Biochemist: The target is the polymerase beta nucleotidyltransferase domain-containing protein from the Parcubacteria group.

Target sequence: MDNMNILLSTDDIALRLKPLMERYGVQYAGVFGSQARGEAKPTSDIDLLVRFTATKSLLELVAIENAMSETVGRKVDLVTERSLHPYLKQNVLRDLKVVYDRS

Starting minibinder sequence: MSDYEKALQFIEKNFPELLSDISTEDEVEEATREIVEKQYPGVYTDEQIDEIIWMAIYVVRVELKKKLQ

In silico complex, binder last:
């Protein structure tokens, strides 16, 4: 068992997810939470805020979240601005570290 | 009954079509807001309505994820 728990940098996450961001029509995305604050552990979930160029169904969002998790090798919690808990919005936007920006 | 189970039961009873594979966040928000405002006028603050909408979107998303197992 050659398992090494390596803390993924934000740059590593950005590099791994770039093909999926382009494939699924992401306008921009950023990490927040423990990853953005530099408090992530090797087993930490990755909190990702995503804005798409076109409306996705909720089923599509779940499928994209699963694909991103498989690609990164960690659980990705994908949220949009609509699905972000109202009490967390200000903190999330303050901490946000952009990993993809189409513009 | 948990808040999740209450919300799911509410959606299944009033808006089962929101559990379909084509529902969007906007559709869940719009339907949830309409029902809350019609059935509970003046009961909830705007912040509470936002939390109810968040829970509804969360519940639909979790239920759809079960379908993709």
């Amino acid at each position: 068992m050659d398992n090494m728990n390596i803390l993924l940098s934000t740059d590593d996450i950005a590099l791994r997810l770039k093909p999926l961001m382009e494939r699924y029509g992401v306008q921009y995305a950023g990490v927040f939470g423990s990853q953005a604050r530099g408090e992530a552990k090797p087993t930490s979930d990755i909190d990702l805020l995503v804005r798409f160029t076109a409306t996705k169904s909720l089923l599509e969002l779940v499928a994209i979240e699963n694909a991103m998790s498989e690609t990164v090798g960690r659980k990705v919690d994908l949220v949009t601005e609509r699905s972000l808990h109202p009490y967390l919005k200000q903190n999330v936007l303050r901490d946000l570290k952009v990993v993809y920006d189409r513009s | 009954m948990s808040d999740y189970e209450k919300a799911l039961q509410f959606i299944e009873k009033n808006f089962p079509e929101l559990l379909s594979d084509i529902s969007t966040e906007d559709e869940v928000e719009e339907a949830t807001r309409e029902i809350v405002e019609k059935q509970y006028p003046g009961v909830y603050t705007d912040e509470q309505i936002d939390e109810i909408i968040w829970m509804a979107i969360y519940v639909v998303r979790v239920e759809l994820k079960k379908k993709l197992q």

Structural biologist: Every structure and outcome here is a computed prediction, untested by experiment.

Biochemist: What's the verdict on lysine in place of the binder's Trp54?

Structural biologist: Unfavourable, with weaker binding predicted. The tryptophan lies against the target's His85 and Pro86 and hydrogen-bonds to the backbone of its Ser83. With lysine, the binder has no reliable placement. A flexible, charged chain is probably a poor substitute for that broad ring.

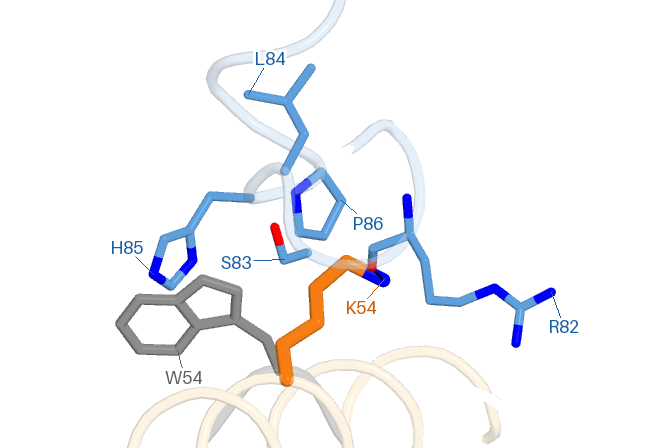
Lysine in place of Trp54 near target Ser83, His85 and Pro86, with the old side chain gray, the new one orange and target residues blue. Here and below, any dashes link polar atoms that lie close in one sampled model; the discussion ignores those that don't recur across predictions.

Biochemist: Does the binder attach better with tryptophan in place of Asp21, isoleucine in place of Thr24 and histidine in place of Arg61?

Structural biologist: No, it's predicted to attach far less well. In the parent sequence, loop residues Asp21 and Thr24 meet the target's Ser57, Leu59 and Thr55, while Arg61 forms a salt bridge with target Glu65. The variant's position is too uncertain to read contacts from, and no single substitution can be blamed.

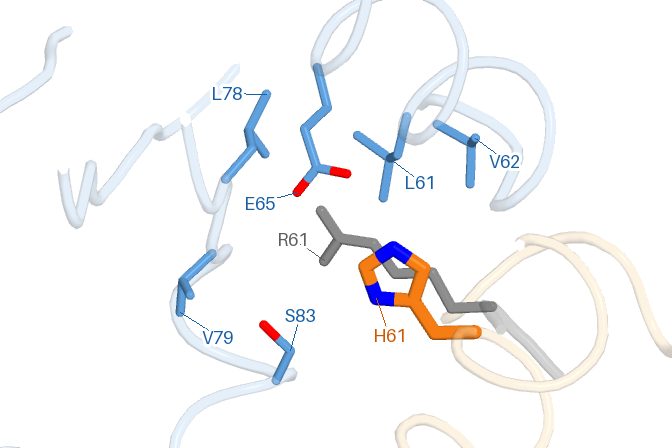
Histidine in place of Arg61, with target Val62, Glu65 and Leu78.

Biochemist: Which way does methionine in place of Leu68 shift affinity?

Structural biologist: Neither way; predicted affinity is about unchanged. Both side chains rest against the target's Leu59, Val62 and Ala63, so a similarly sized greasy residue seems to serve. Binder Glu25 loses its hydrogen bond to target Ser83 without evident cost. We keep leucine.

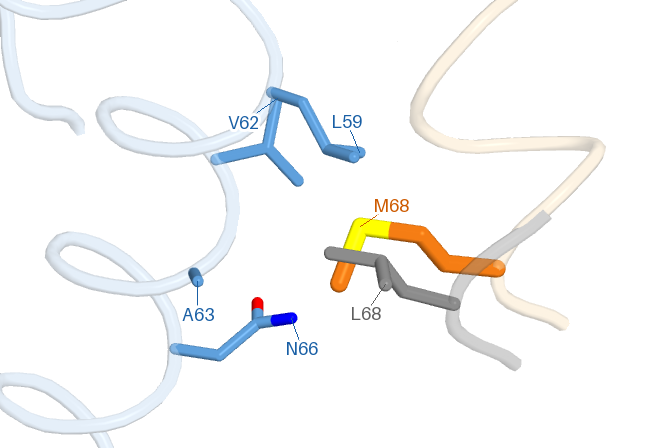
Methionine in place of Leu68, with target Leu59, Val62 and Ala63.

Biochemist: How does asparagine in place of Asp21 fare?

Structural biologist: Neutral, with modelled binding much the same. Aspartate makes a backbone hydrogen bond to target Ser57 and touches target Leu59, whereas asparagine holds no lasting contact. That suggests these contacts contribute little. The parent sequence stays.

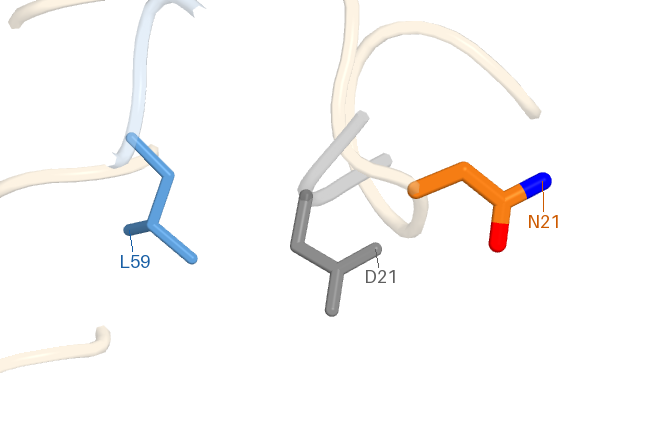
Asparagine in place of Asp21, with target Leu59.

Biochemist: Is attachment better with aspartate in place of Ile22, leucine in place of Arg61 and phenylalanine in place of Leu64?

Structural biologist: Yes, it's predicted to attach better, and all three enter the parent sequence. Position 22 only grazes target Ser57 either way. Binder position 61 gives up the target's Val62, its Glu65 salt bridge and its Leu78 backbone hydrogen bond, and settles against Leu58 instead. Phe64 covers target Leu58 and Leu59, as leucine did, while Glu25 loses its bond to target Ser83. Fuller hydrophobic cover around Leu58 may outweigh the polar losses, but this round can't divide the credit.

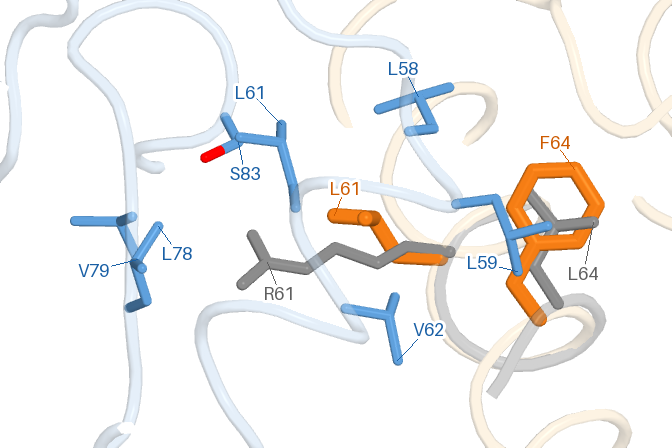
Leucine in place of Arg61 and phenylalanine in place of Leu64, with target Leu58, Leu59 and Val62.

Biochemist: Where does aspartate in place of Glu51 send affinity?

Structural biologist: Downward; affinity is expected to drop. Glutamate lies along target Tyr87 and hydrogen-bonds to it. Aspartate, one carbon shorter, only brushes that ring and target His85. Binder Asp50 also loses target Pro86, and Trp54 its packing against target Ser83. The shorter side chain probably can't cover the tyrosine.

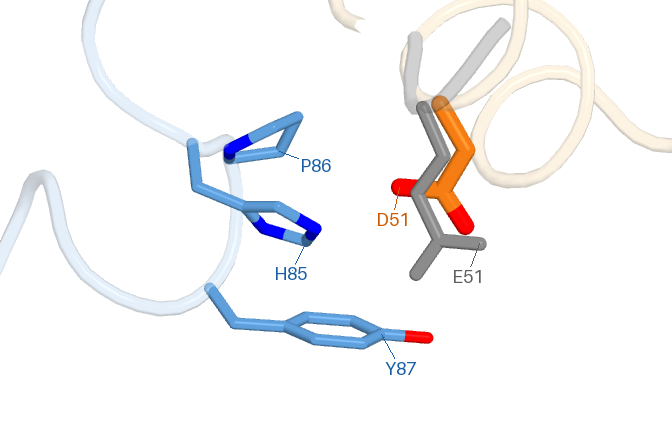
Aspartate in place of Glu51, with target His85, Pro86 and Tyr87.

Biochemist: What's the verdict on tryptophan in place of Asp21, serine in place of Glu25 and isoleucine in place of Phe64?

Structural biologist: Very unfavourable, with much weaker binding predicted. Glu25, on the binder's second helix, reaches the target's Leu58, Leu61, Thr80 and Arg82, hydrogen-bonding to Thr80; serine retains only Arg82. Trp21 keeps target Leu59 but loses the Ser57 bond, and Ile64 keeps the target's leucines and adds Val62. Losing glutamate's reach is a plausible cause, though it isn't isolated here.

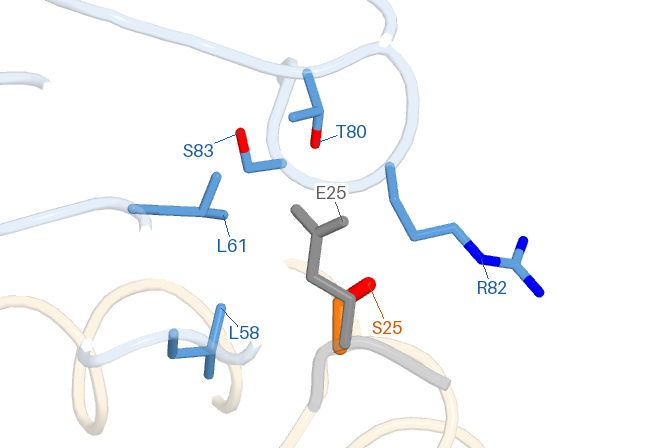
Serine in place of Glu25, with target Leu58, Leu61, Thr80 and Arg82.

Biochemist: Does it attach better with arginine in place of Glu29, leucine in place of Phe64 and alanine in place of Leu68?

Structural biologist: No, predicted attachment is far poorer, and no convincing bound arrangement emerges. Glu29 forms a salt bridge with target Arg82, so arginine would bring like charges together. The other substitutions shrink side chains covering the target's Leu58, Leu59, Val62 and Ala63. Any of them could contribute.

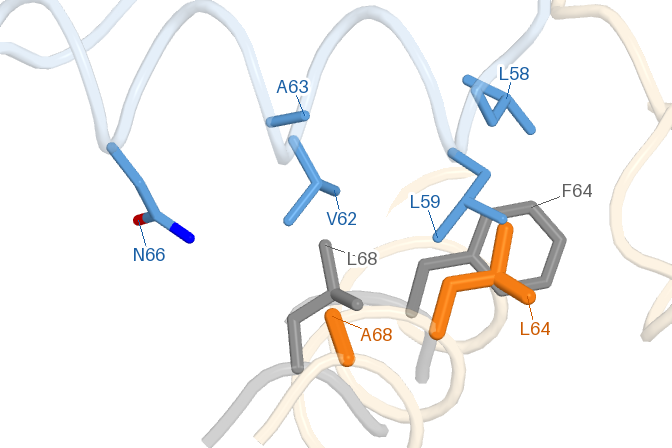
Alanine in place of Leu68 and leucine in place of Phe64, with target Leu58, Leu59, Val62 and Ala63.

Biochemist: Which direction does affinity take with tryptophan in place of Val28?

Structural biologist: Steeply downward in the prediction. Valine only skims target Leu58, and with tryptophan the binder finds no dependable position. The large ring may crowd the interface or the binder's own helices; that light contact alone doesn't explain it.

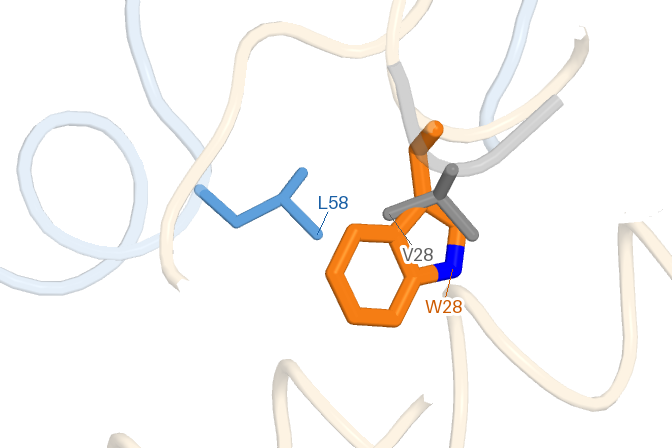
Tryptophan in place of Val28, with target Leu58.

Biochemist: How do you judge leucine in place of Phe64 on its own?

Structural biologist: Unfavourable; modelled binding weakens. Leucine still meets target Leu58 and Leu59, but binder Asp21 loses its bond to target Ser57, and Leu68 slips off target Ala63. The larger ring probably seats this region better, which suggests phenylalanine contributed to the gain in round five.

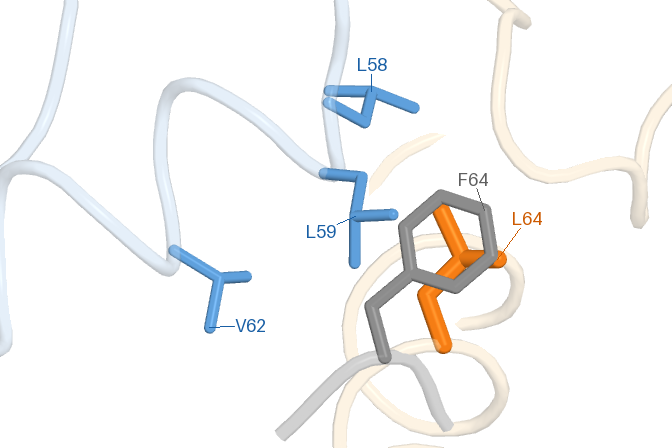
Leucine in place of Phe64, with target Leu58, Leu59 and Val62.

Biochemist: Does lysine in place of Asp22 make it attach better?

Structural biologist: No, it's expected to attach about as before. Either residue sits in the binder's loop, scarcely reaching target Ser57. Reversing the charge probably matters little so near the edge. Aspartate stays.

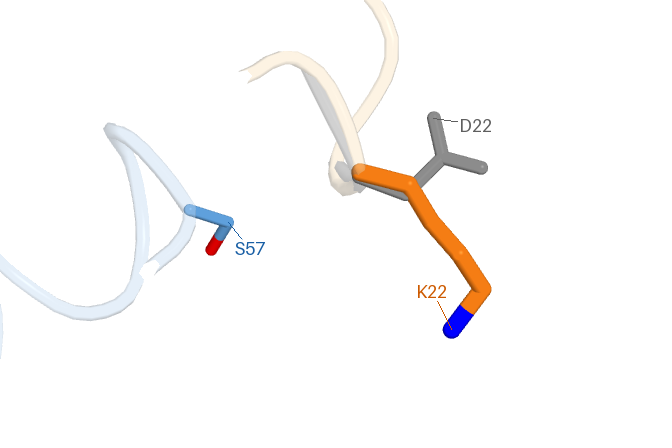
Lysine in place of Asp22, with target Ser57.

Biochemist: How does glutamine in place of Trp54 move affinity?

Structural biologist: Downward, with a large predicted drop. Glutamine only brushes target Arg82 and Ser83, losing tryptophan's backbone hydrogen bond and its cover of His85 and Pro86. Binder Asp50 and Glu51 also let go of target Pro86 and Tyr87. The ring appears to anchor this whole stretch of the binder's third helix.

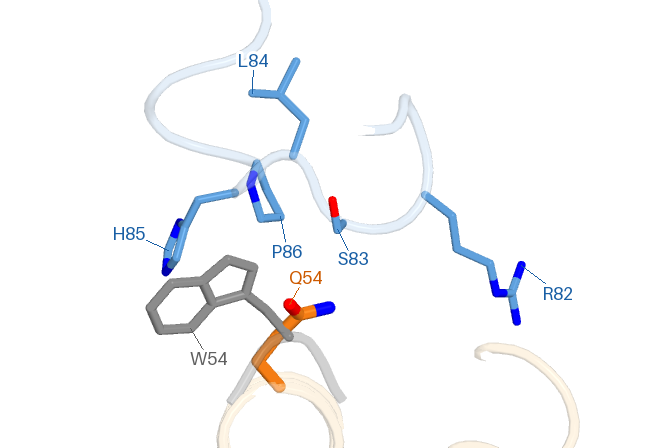
Glutamine in place of Trp54, with target Arg82, Ser83, His85 and Pro86.

Biochemist: What's the verdict on valine in place of Lys65?

Structural biologist: Strongly unfavourable, with much weaker binding expected. Valine keeps contact with target Val62 but can't form lysine's salt bridge to target Glu65. Elsewhere, binder Asp22 takes over from Asp21 at target Ser57 and Leu59, and Glu25 leaves target Leu58. The charge pair may help hold the binder in register.

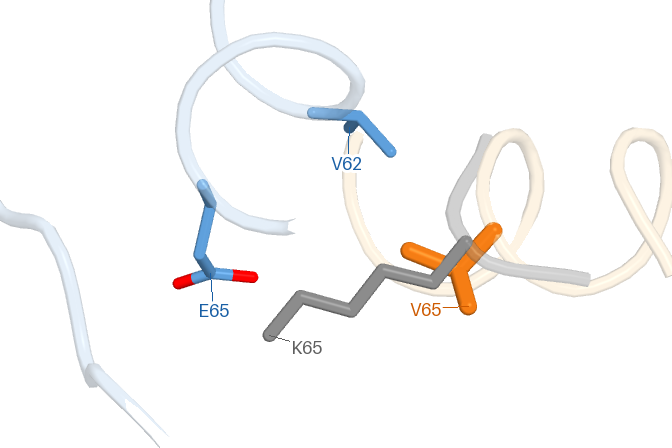
Valine in place of Lys65, with target Val62 and Glu65.

Biochemist: Does the binder hold on better with leucine in place of Glu51?

Structural biologist: Yes, it's predicted to hold better, so Leu51 joins the parent sequence. The hydrogen bond to target Tyr87 goes, but leucine lies against both that ring and target Pro86, which binder Asp50 no longer touches. Taken with the aspartate result, this suggests that covering these rings matters more than supplying an acid.

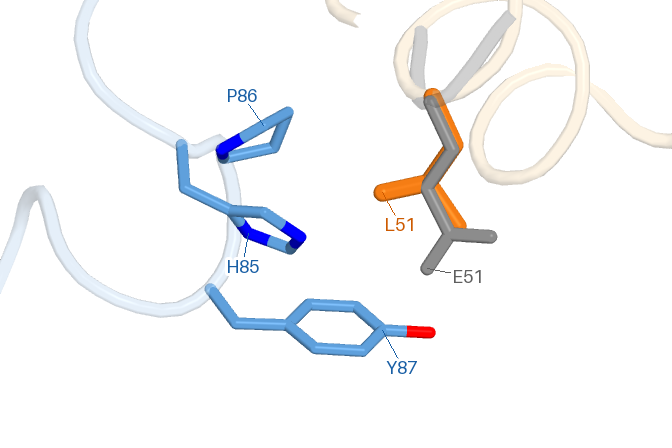
Leucine in place of Glu51, with target Pro86 and Tyr87.

Biochemist: Where does affinity go with lysine in place of Glu25, glutamine in place of Phe64 and lysine in place of Leu68?

Structural biologist: Far downward, by prediction, with no trustworthy placement. Lys25 would put positive charge beside target Arg82, while Gln64 and Lys68 would put polar groups on the greasy surface around target Leu59. Each looks unsuitable, but their effects can't be separated.

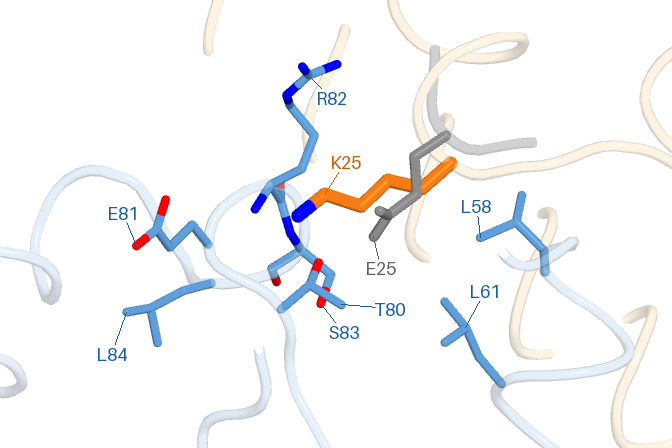
Lysine in place of Glu25, laid onto the parent sequence's pose, with target Leu58, Thr80 and Arg82.

Biochemist: What do you make of proline in place of Glu25?

Structural biologist: Very unfavourable; computed binding is much weaker. Proline touches target Leu58 and Arg82 but loses the target's Leu61 and Thr80, including the hydrogen bond. With this position changed alone, glutamate's reach and polar tip look important, although proline may also constrain the backbone.

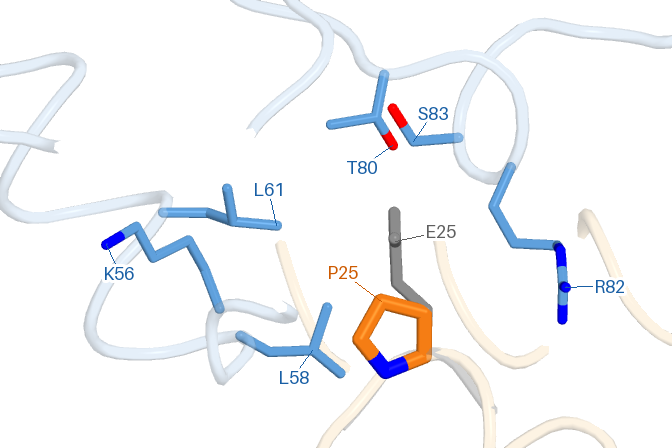
Proline in place of Glu25, with target Leu58, Leu61, Thr80 and Arg82.

Biochemist: With Leu51 present, does lysine in place of Trp54 improve attachment?

Structural biologist: No, it's predicted to attach far less well. Lysine keeps only target His85, losing Ser83 and Pro86. Binder Leu51 comes away from target Pro86 and Tyr87, and binder Ile57 from target Ser83. As with glutamine, the neighbouring contacts seem to depend on tryptophan.

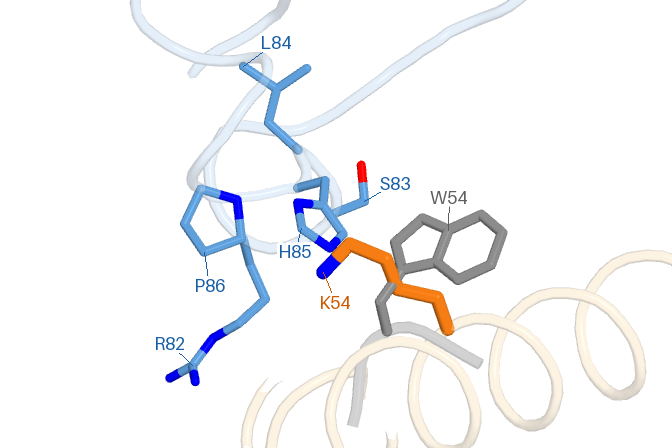
Lysine in place of Trp54, with target Ser83, His85 and Pro86.

Biochemist: Which way does phenylalanine in place of Leu68 push affinity?

Structural biologist: Downward; modelled affinity falls. Both residues meet target Leu59, Val62 and Ala63, so the contacts don't explain it. Since methionine is tolerated, a rigid aromatic ring may simply fit less well than an aliphatic chain.

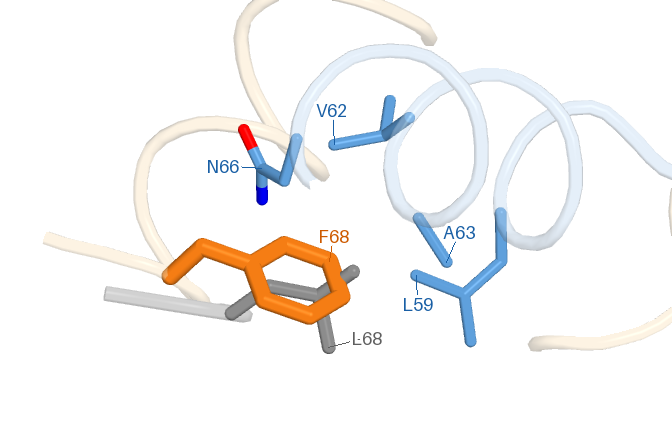
Phenylalanine in place of Leu68, with target Leu59, Val62 and Ala63.

Biochemist: What's the verdict on arginine in place of Lys65?

Structural biologist: Favourable: predicted binding improves, and arginine is carried forward. It retains both the contact with target Val62 and the salt bridge to target Glu65. No new partner accounts for the gain, but its longer reach and broad guanidinium group may pair better with the carboxylate.

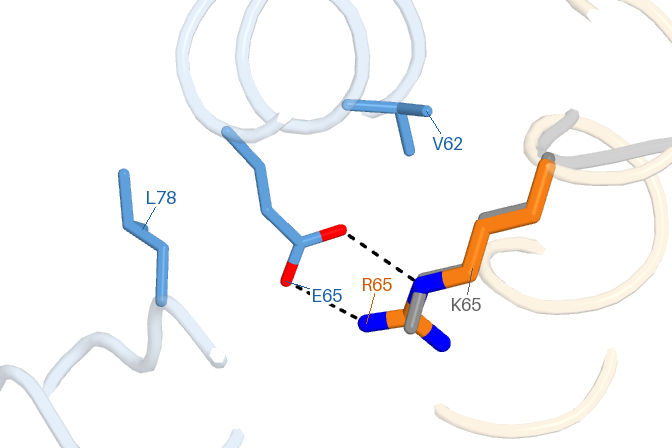
Arginine in place of Lys65, with target Val62, Glu65 and Leu78.

Biochemist: Which design comes out best overall?

Structural biologist: The one carrying Asp22, Leu51, Leu61, Phe64 and Arg65. It's predicted to bind far better than the starting design, with a confidently modelled interface.

Final sequence: MSDYEKALQFIEKNFPELLSDDSTEDEVEEATREIVEKQYPGVYTDEQIDLIIWMAIYVVLVEFRKKLQ

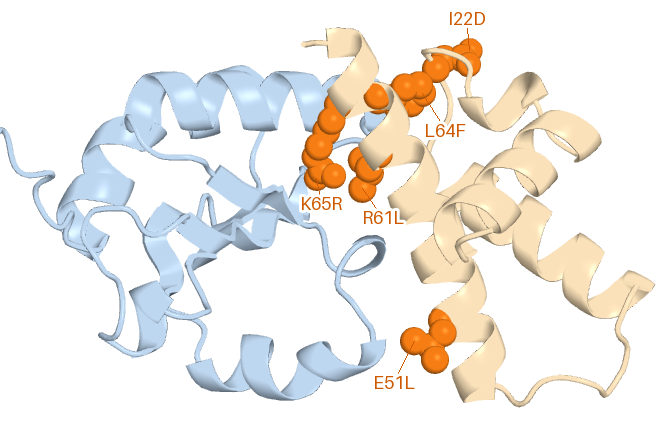
The whole final complex, with the target pale blue, the binder pale orange and side chains that differ from the start as orange spheres.

Biochemist: What does this target want from a binder?

Structural biologist: The predictions favour hydrophobic cover on two patches. The target's Leu58, Leu59, Val62 and Ala63 are met by binder Val60, Leu61, Phe64 and Leu68. Phenylalanine does better than leucine at 64, while 68 prefers leucine or methionine to phenylalanine. The other patch, around the target's Ser83, His85, Pro86 and Tyr87, favours tryptophan at binder position 54 and leucine at 51, with binder Ile57 and Glu47 alongside.

They also favour well-placed polar partners: binder Glu25 reaching target Thr80, and a long positive side chain at binder position 65, preferably arginine, facing target Glu65. Binder Glu29 pairs with target Arg82, though it's never changed alone. Binder position 22 looks tolerant, and 21 accepts asparagine.

They argue against trading the binder's Trp54 for a flexible polar residue, shortening position 51 to aspartate, putting proline at 25, forcing tryptophan into 28 or swapping the positive side chain at 65 for valine. Positive charge facing target Arg82 and polar groups on the hydrophobic patch around its Leu59 also look risky, though that evidence comes only from combined substitutions.